Side-chain swaps in a minibinder against a helix-turn-helix protein

The target was the helix-turn-helix type 11 domain-containing protein from Pseudomonadota.

Target sequence: MSRFERLLDLLQVLRRCRQPVSGRRLTEETGVSLRTLYRDIASLQAQGAPIEGEPGLGYVLKPGFMVPI

Starting binder sequence: SEEDRLIEQAKGMSAADFIKMLSRFFRKNLSPRRARRRERKHRKMTLSLLRRGELTNEGKEEIIYMLDGYAQVHPKGQAGAAEEEEENNN

All structures and binding outcomes described here were computed predictions, with no experimental measurement behind them.

The first candidate swapped M to W at position 66, in the binder's fourth helix, where the methionine lay against target Y38, P55 and Y59. Checked in silico, it looked like a downgrade, and the starting design remained the running best. The variant could not be placed reliably on the target, perhaps because a rigid indole did not fit the space occupied by a flexible methionine.

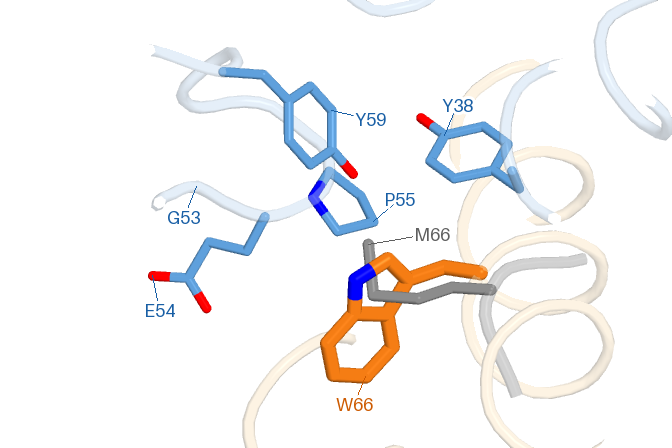
M to W at position 66 beside target Y38, G53, E54, P55 and Y59, with the old side chain gray, the new one orange and target residues blue. Throughout, dashed lines are the polar contacts of just the one model drawn; the text goes by what most predictions agree on, which may be fewer bonds.

The second candidate swapped S to F at position 48, a third-helix site that only grazed target E54. The change was expected to leave binding about the same and was not kept. The phenylalanine settled against target L57 while binder R52 lost its hold there, so one contact may simply have replaced another. New salt bridges from binder E3 and D68 to target R39 brought no evident net benefit.

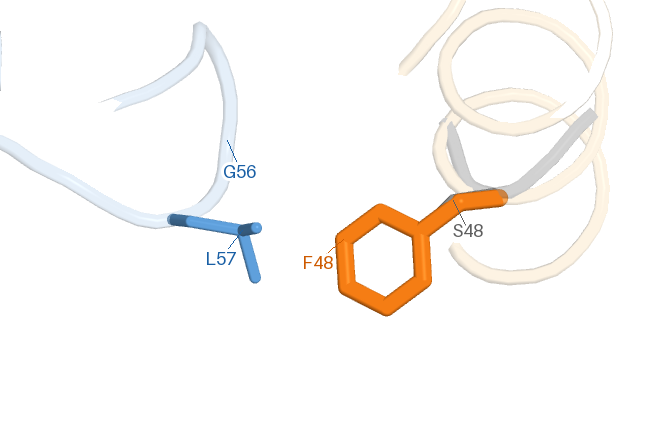
S to F at position 48 with target G56 and L57, the old binder superimposed on the new pose.

Two fourth-helix swaps came together next: G to K at position 59 and I to L at position 63. The glycine had no lasting contact, and the isoleucine only brushed target P55. The pair was predicted to improve binding and entered the running best. Binder K59 now rested on target P55 and G56, L63 met the same proline, and binder E62 gained a hydrogen bond to target Y38. Fuller coverage of this target loop plausibly helped, although neither swap could be credited alone.

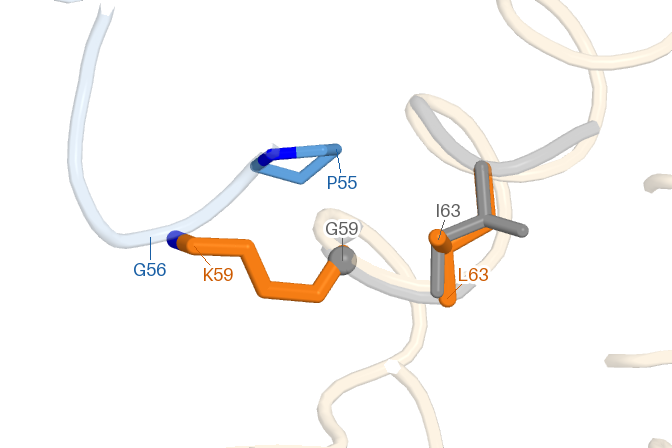
G to K at position 59 and I to L at position 63, with target P55 and G56.

Farther along that helix, V to Y at position 73 replaced a small side chain seated on target A42 and S43. In silico this looked like a large downgrade, and valine stayed. The tyrosine kept those partners and also reached target A46, but binder K59 lost its contact with target G56. The bulky ring may have shifted the helix at the expense of its other end.

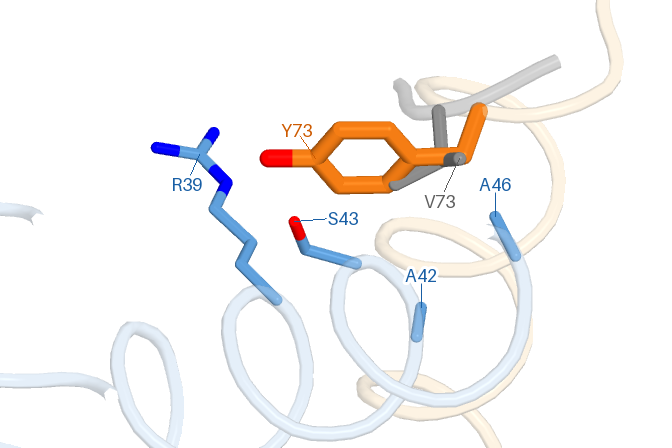
V to Y at position 73, with target R39, A42, S43 and A46.

The next candidate swapped K to Q at position 59, where the lysine lay across target P55 and G56. Binding was expected to become much weaker, so lysine was retained. Glutamine only skimmed both residues, suggesting that the long hydrocarbon stem of lysine covered the loop better, though its charge may also have mattered.

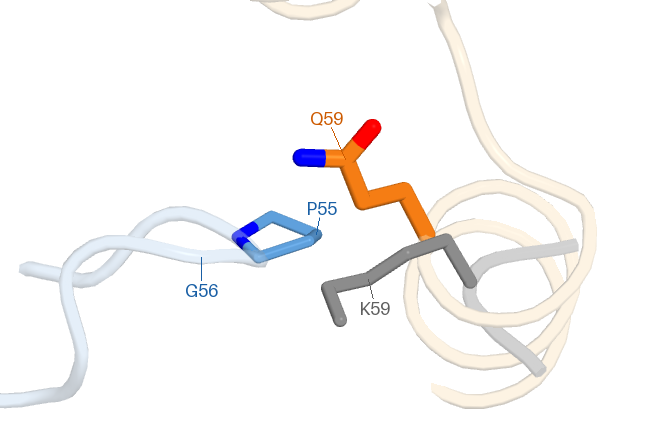
K to Q at position 59, with target P55 and G56.

Another candidate combined E to Y at position 62 with Y to W at position 65, both in the fourth helix. The glutamate had touched target L34, Y38 and P55, with a hydrogen bond to Y38, while the tyrosine had leaned on target L34, R35 and Y38. The pair was predicted to impair binding severely and was dropped. No dependable bound arrangement emerged. Enlarging neighbouring side chains may have crowded the target helix, but their effects could not be separated.

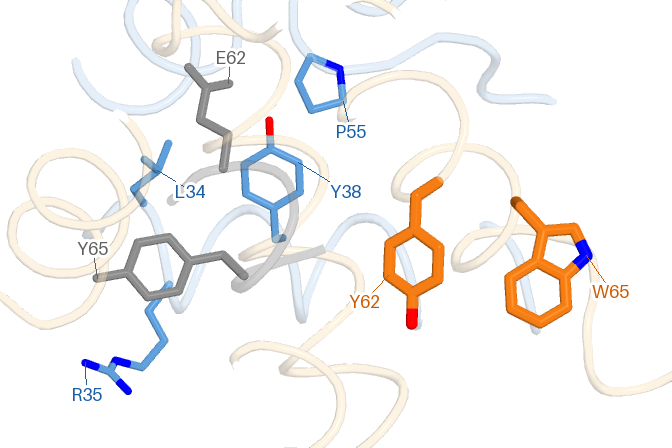
E to Y at position 62 and Y to W at position 65, overlaid on the earlier pose with target L34, R35, Y38 and P55.

In the third helix, K to R at position 44 changed a residue with no persistent target contact. On computation it looked like an upgrade and was carried forward. The arginine formed no stable contact in this model either, so the contacts did not explain the gain. Its broad guanidinium group might have been better able to approach the nearby target E54.

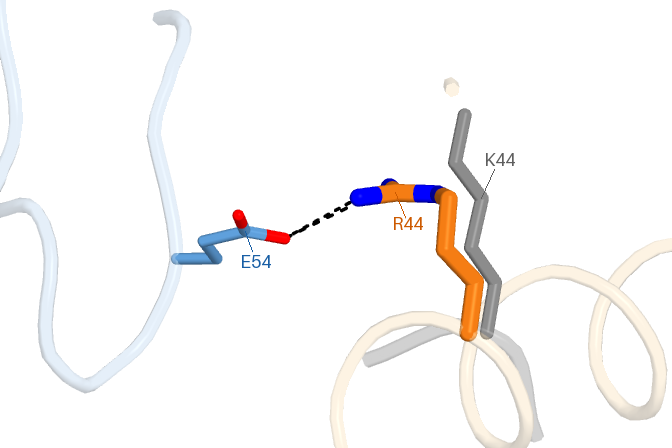
K to R at position 44, with target E54.

The swap of E to D at position 87 shortened a fifth-helix residue lying clear of the target. Binding was expected to be no different, and the running best was unchanged. Aspartate likewise touched nothing on the target, and keeping the charge at a remote site presumably disturbed little.

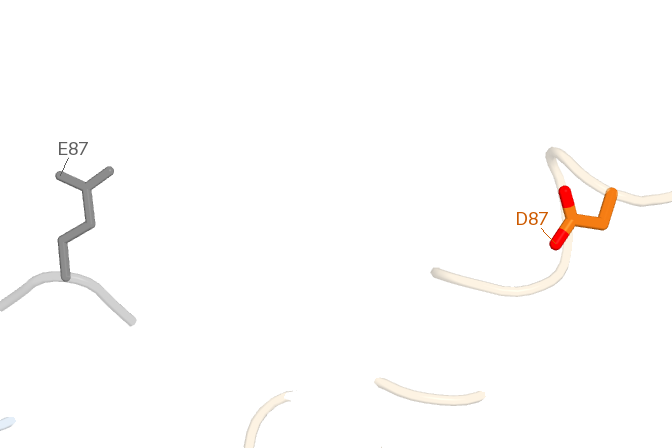
E to D at position 87, the old binder superimposed on the new pose, with no target residue near enough to draw.

In the first helix, E to A at position 3 removed a side chain that lay against target R35 and formed a salt bridge with it. The swap was predicted to improve binding and joined the running best. Alanine scarcely reached the arginine, which instead gained a hydrogen bond with binder S1 and a salt bridge with binder D68. Removing the glutamate may have freed target R35 for better-placed partners.

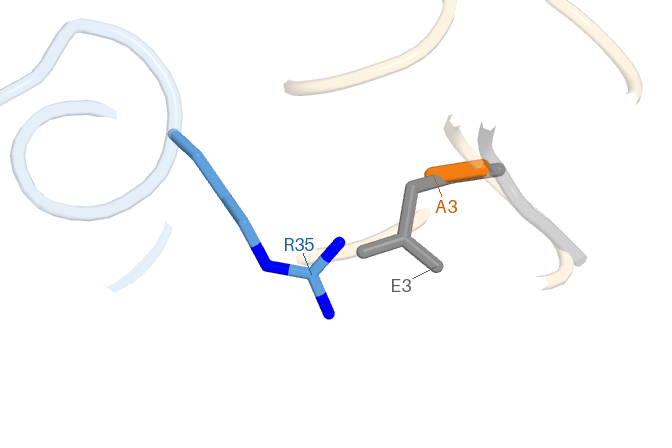
E to A at position 3, with target R35.

The following candidate paired L to F at position 49 with Y to R at position 65. The leucine, in the third helix, had glancing contact with target P55 and G56, and the tyrosine sat against target L34, R35 and Y38. Checked in silico, the pair looked like a major downgrade and was discarded. The model found no trustworthy placement for it. Putting a positive charge in place of a ring beside target R35 was a plausible cause, although the phenylalanine could also have contributed.

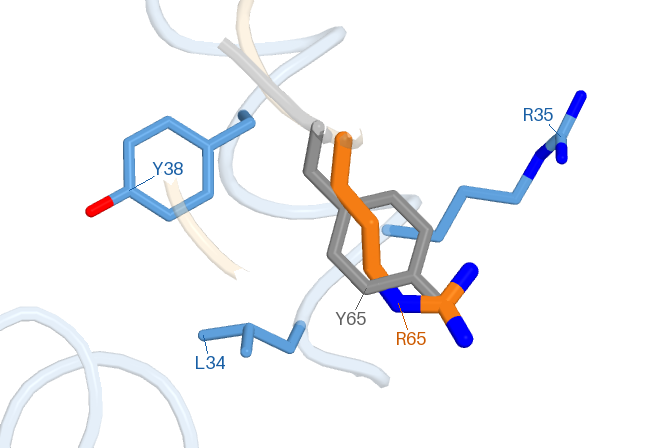
Y to R at position 65, overlaid on the earlier pose with target L34, R35 and Y38.

The swap of E to D at position 87 then recurred, now in the binder carrying A3, with the glutamate still away from the target. It was expected to leave binding essentially unchanged and was not adopted. Aspartate again found no partner, consistent with a site outside the interface.

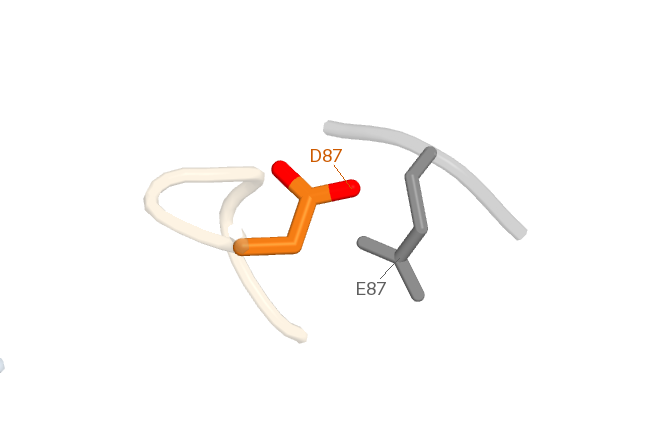
E to D at position 87, the old binder laid over the new pose, with no target residue within drawing range.

Next came R to F at position 52, in the third helix, where the arginine lightly touched target P55, G56 and L57. This was predicted to impair binding greatly, and arginine stayed. The phenylalanine made no lasting contact, and binder E62 lost its hydrogen bond to target Y38. Despite its marginal contacts, the arginine may have helped hold the neighbouring interface in position.

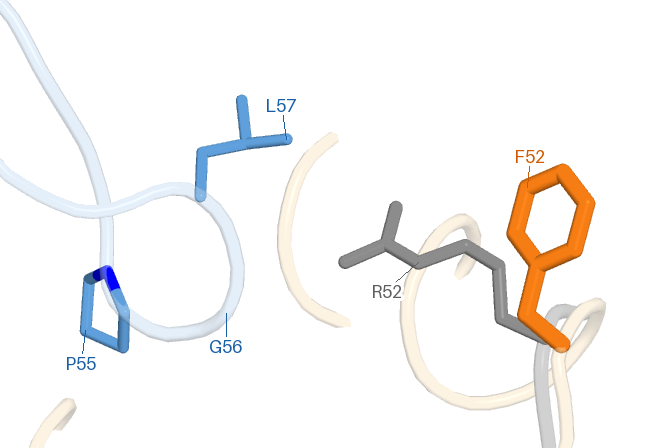
R to F at position 52, with target P55, G56 and L57.

A further candidate joined E to Y at position 54 with E to D at position 61. Binder E54, in a loop, had grazed target G56, while binder E61, in the fourth helix, had rested on target L34. In silico the pair looked like a downgrade and was set aside. Neither new residue held a target contact. Aspartate may have been too short to reach the leucine, but the loop swap could have shared responsibility.

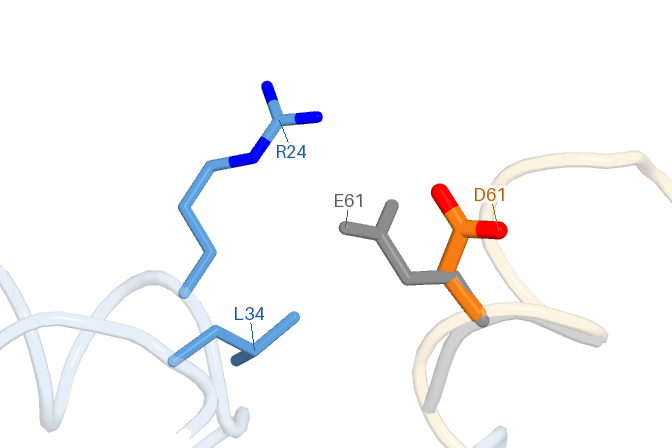
E to D at position 61, with target R24 and L34.

The swap of L to A at position 67 trimmed a fourth-helix residue that had no regular contact with the target. It was expected to make binding tighter, and this candidate became the running best. Alanine also stayed off the target, leaving the gain unexplained by contacts. A change in how the binder's helices settled together was one possibility.

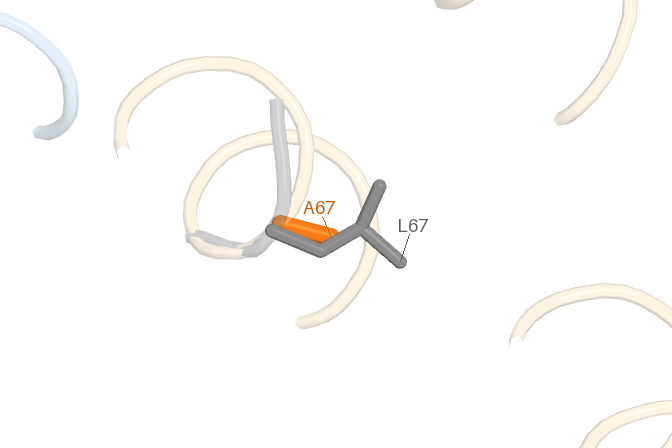
L to A at position 67, with no target residue close enough to show.

In the third helix, M to H at position 45 replaced a side chain lying against target E54. The swap was predicted to impair binding sharply and was rejected. Histidine touched target E54 and P55 and formed a hydrogen bond to the P55 backbone. However, a salt bridge between binder R44 and target E54, present in the running best by this stage, disappeared. That loss may have outweighed the added contacts.

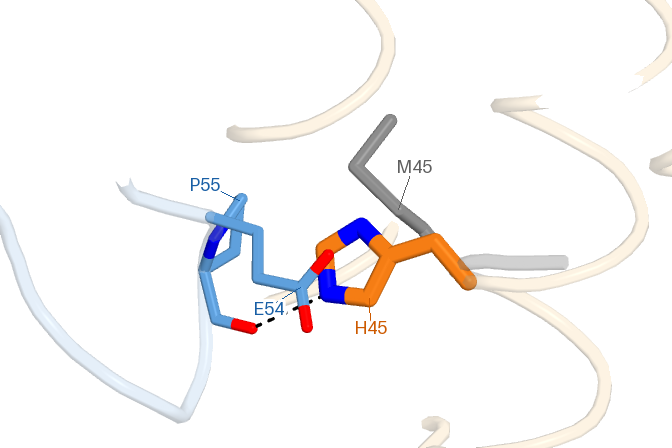
M to H at position 45, with target E54 and P55.

Another candidate combined Y to K at position 65 with E to W at position 84. The tyrosine had covered target L34, R35 and Y38, whereas the fifth-helix glutamate had no target partner. Computationally the pair looked like a large downgrade and was not kept. Lysine retained only target L34, and tryptophan made no stable contact. Binder S1 also lost its hydrogen bond to target R35, and binder E61 came away from target L34. Loss of the tyrosine ring seemed the likelier cause, though it was not tested alone.

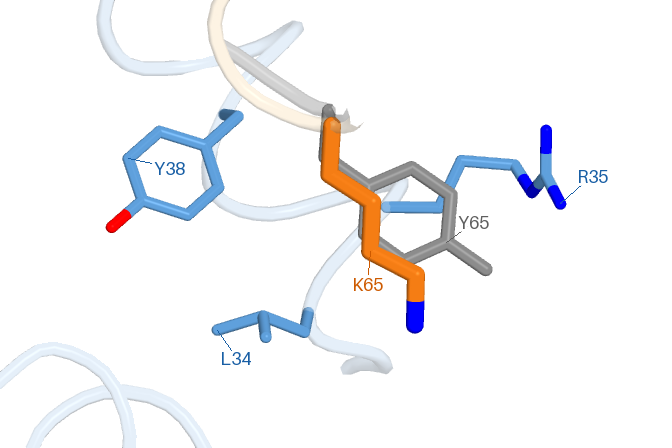
Y to K at position 65, with target L34, R35 and Y38.

The best design overall carried E to A at position 3, K to R at position 44, G to K at position 59, I to L at position 63 and L to A at position 67. Its interface was modelled with confidence, and its predicted binding was far better than that of the starting design.

Final binder sequence: SEADRLIEQAKGMSAADFIKMLSRFFRKNLSPRRARRRERKHRRMTLSLLRRGELTNEKKEELIYMADGYAQVHPKGQAGAAEEEEENNN

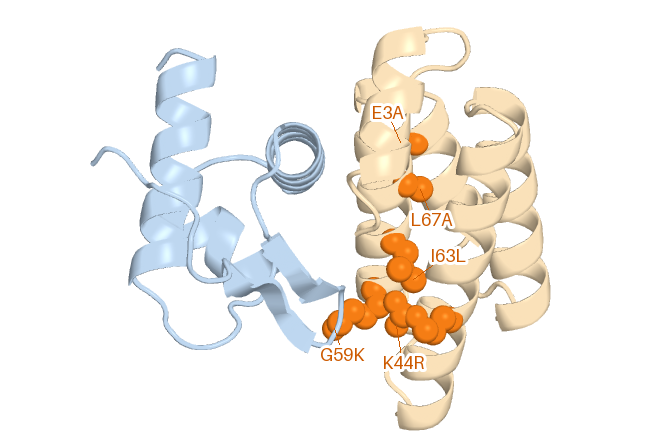
The whole final complex, with the target pale blue, the binder pale orange and the side chains that differ from the start as orange spheres.

Taken together, the predictions favored an interface carried by the binder's fourth helix. Against target L34, R35 and Y38 they favored keeping glutamates at positions 61 and 62, the latter hydrogen-bonded to Y38, with an aromatic tyrosine at 65 and a flexible methionine at 66. The evidence for positions 61, 62 and 65 came only from paired swaps. The target loop at P55 and G56 was best covered by a long lysine at 59, accompanied by leucine at 63, while target A42 and S43 suited a compact valine at 73. Around this core, the favored design paired binder R44 with target E54, kept methionine at 45 and arginine at 52, and had alanines at 3 and 67, with binder S1 and D68 engaging target R35.

The predictions disfavored large aromatics at binder positions 66 and 73, phenylalanine at 52, histidine at 45, glutamine at 59 and every combination that replaced Y65. Added contacts were not in themselves a gain, and the models tended to reject those that came at the cost of the R44 salt bridge or of close packing on the target loop.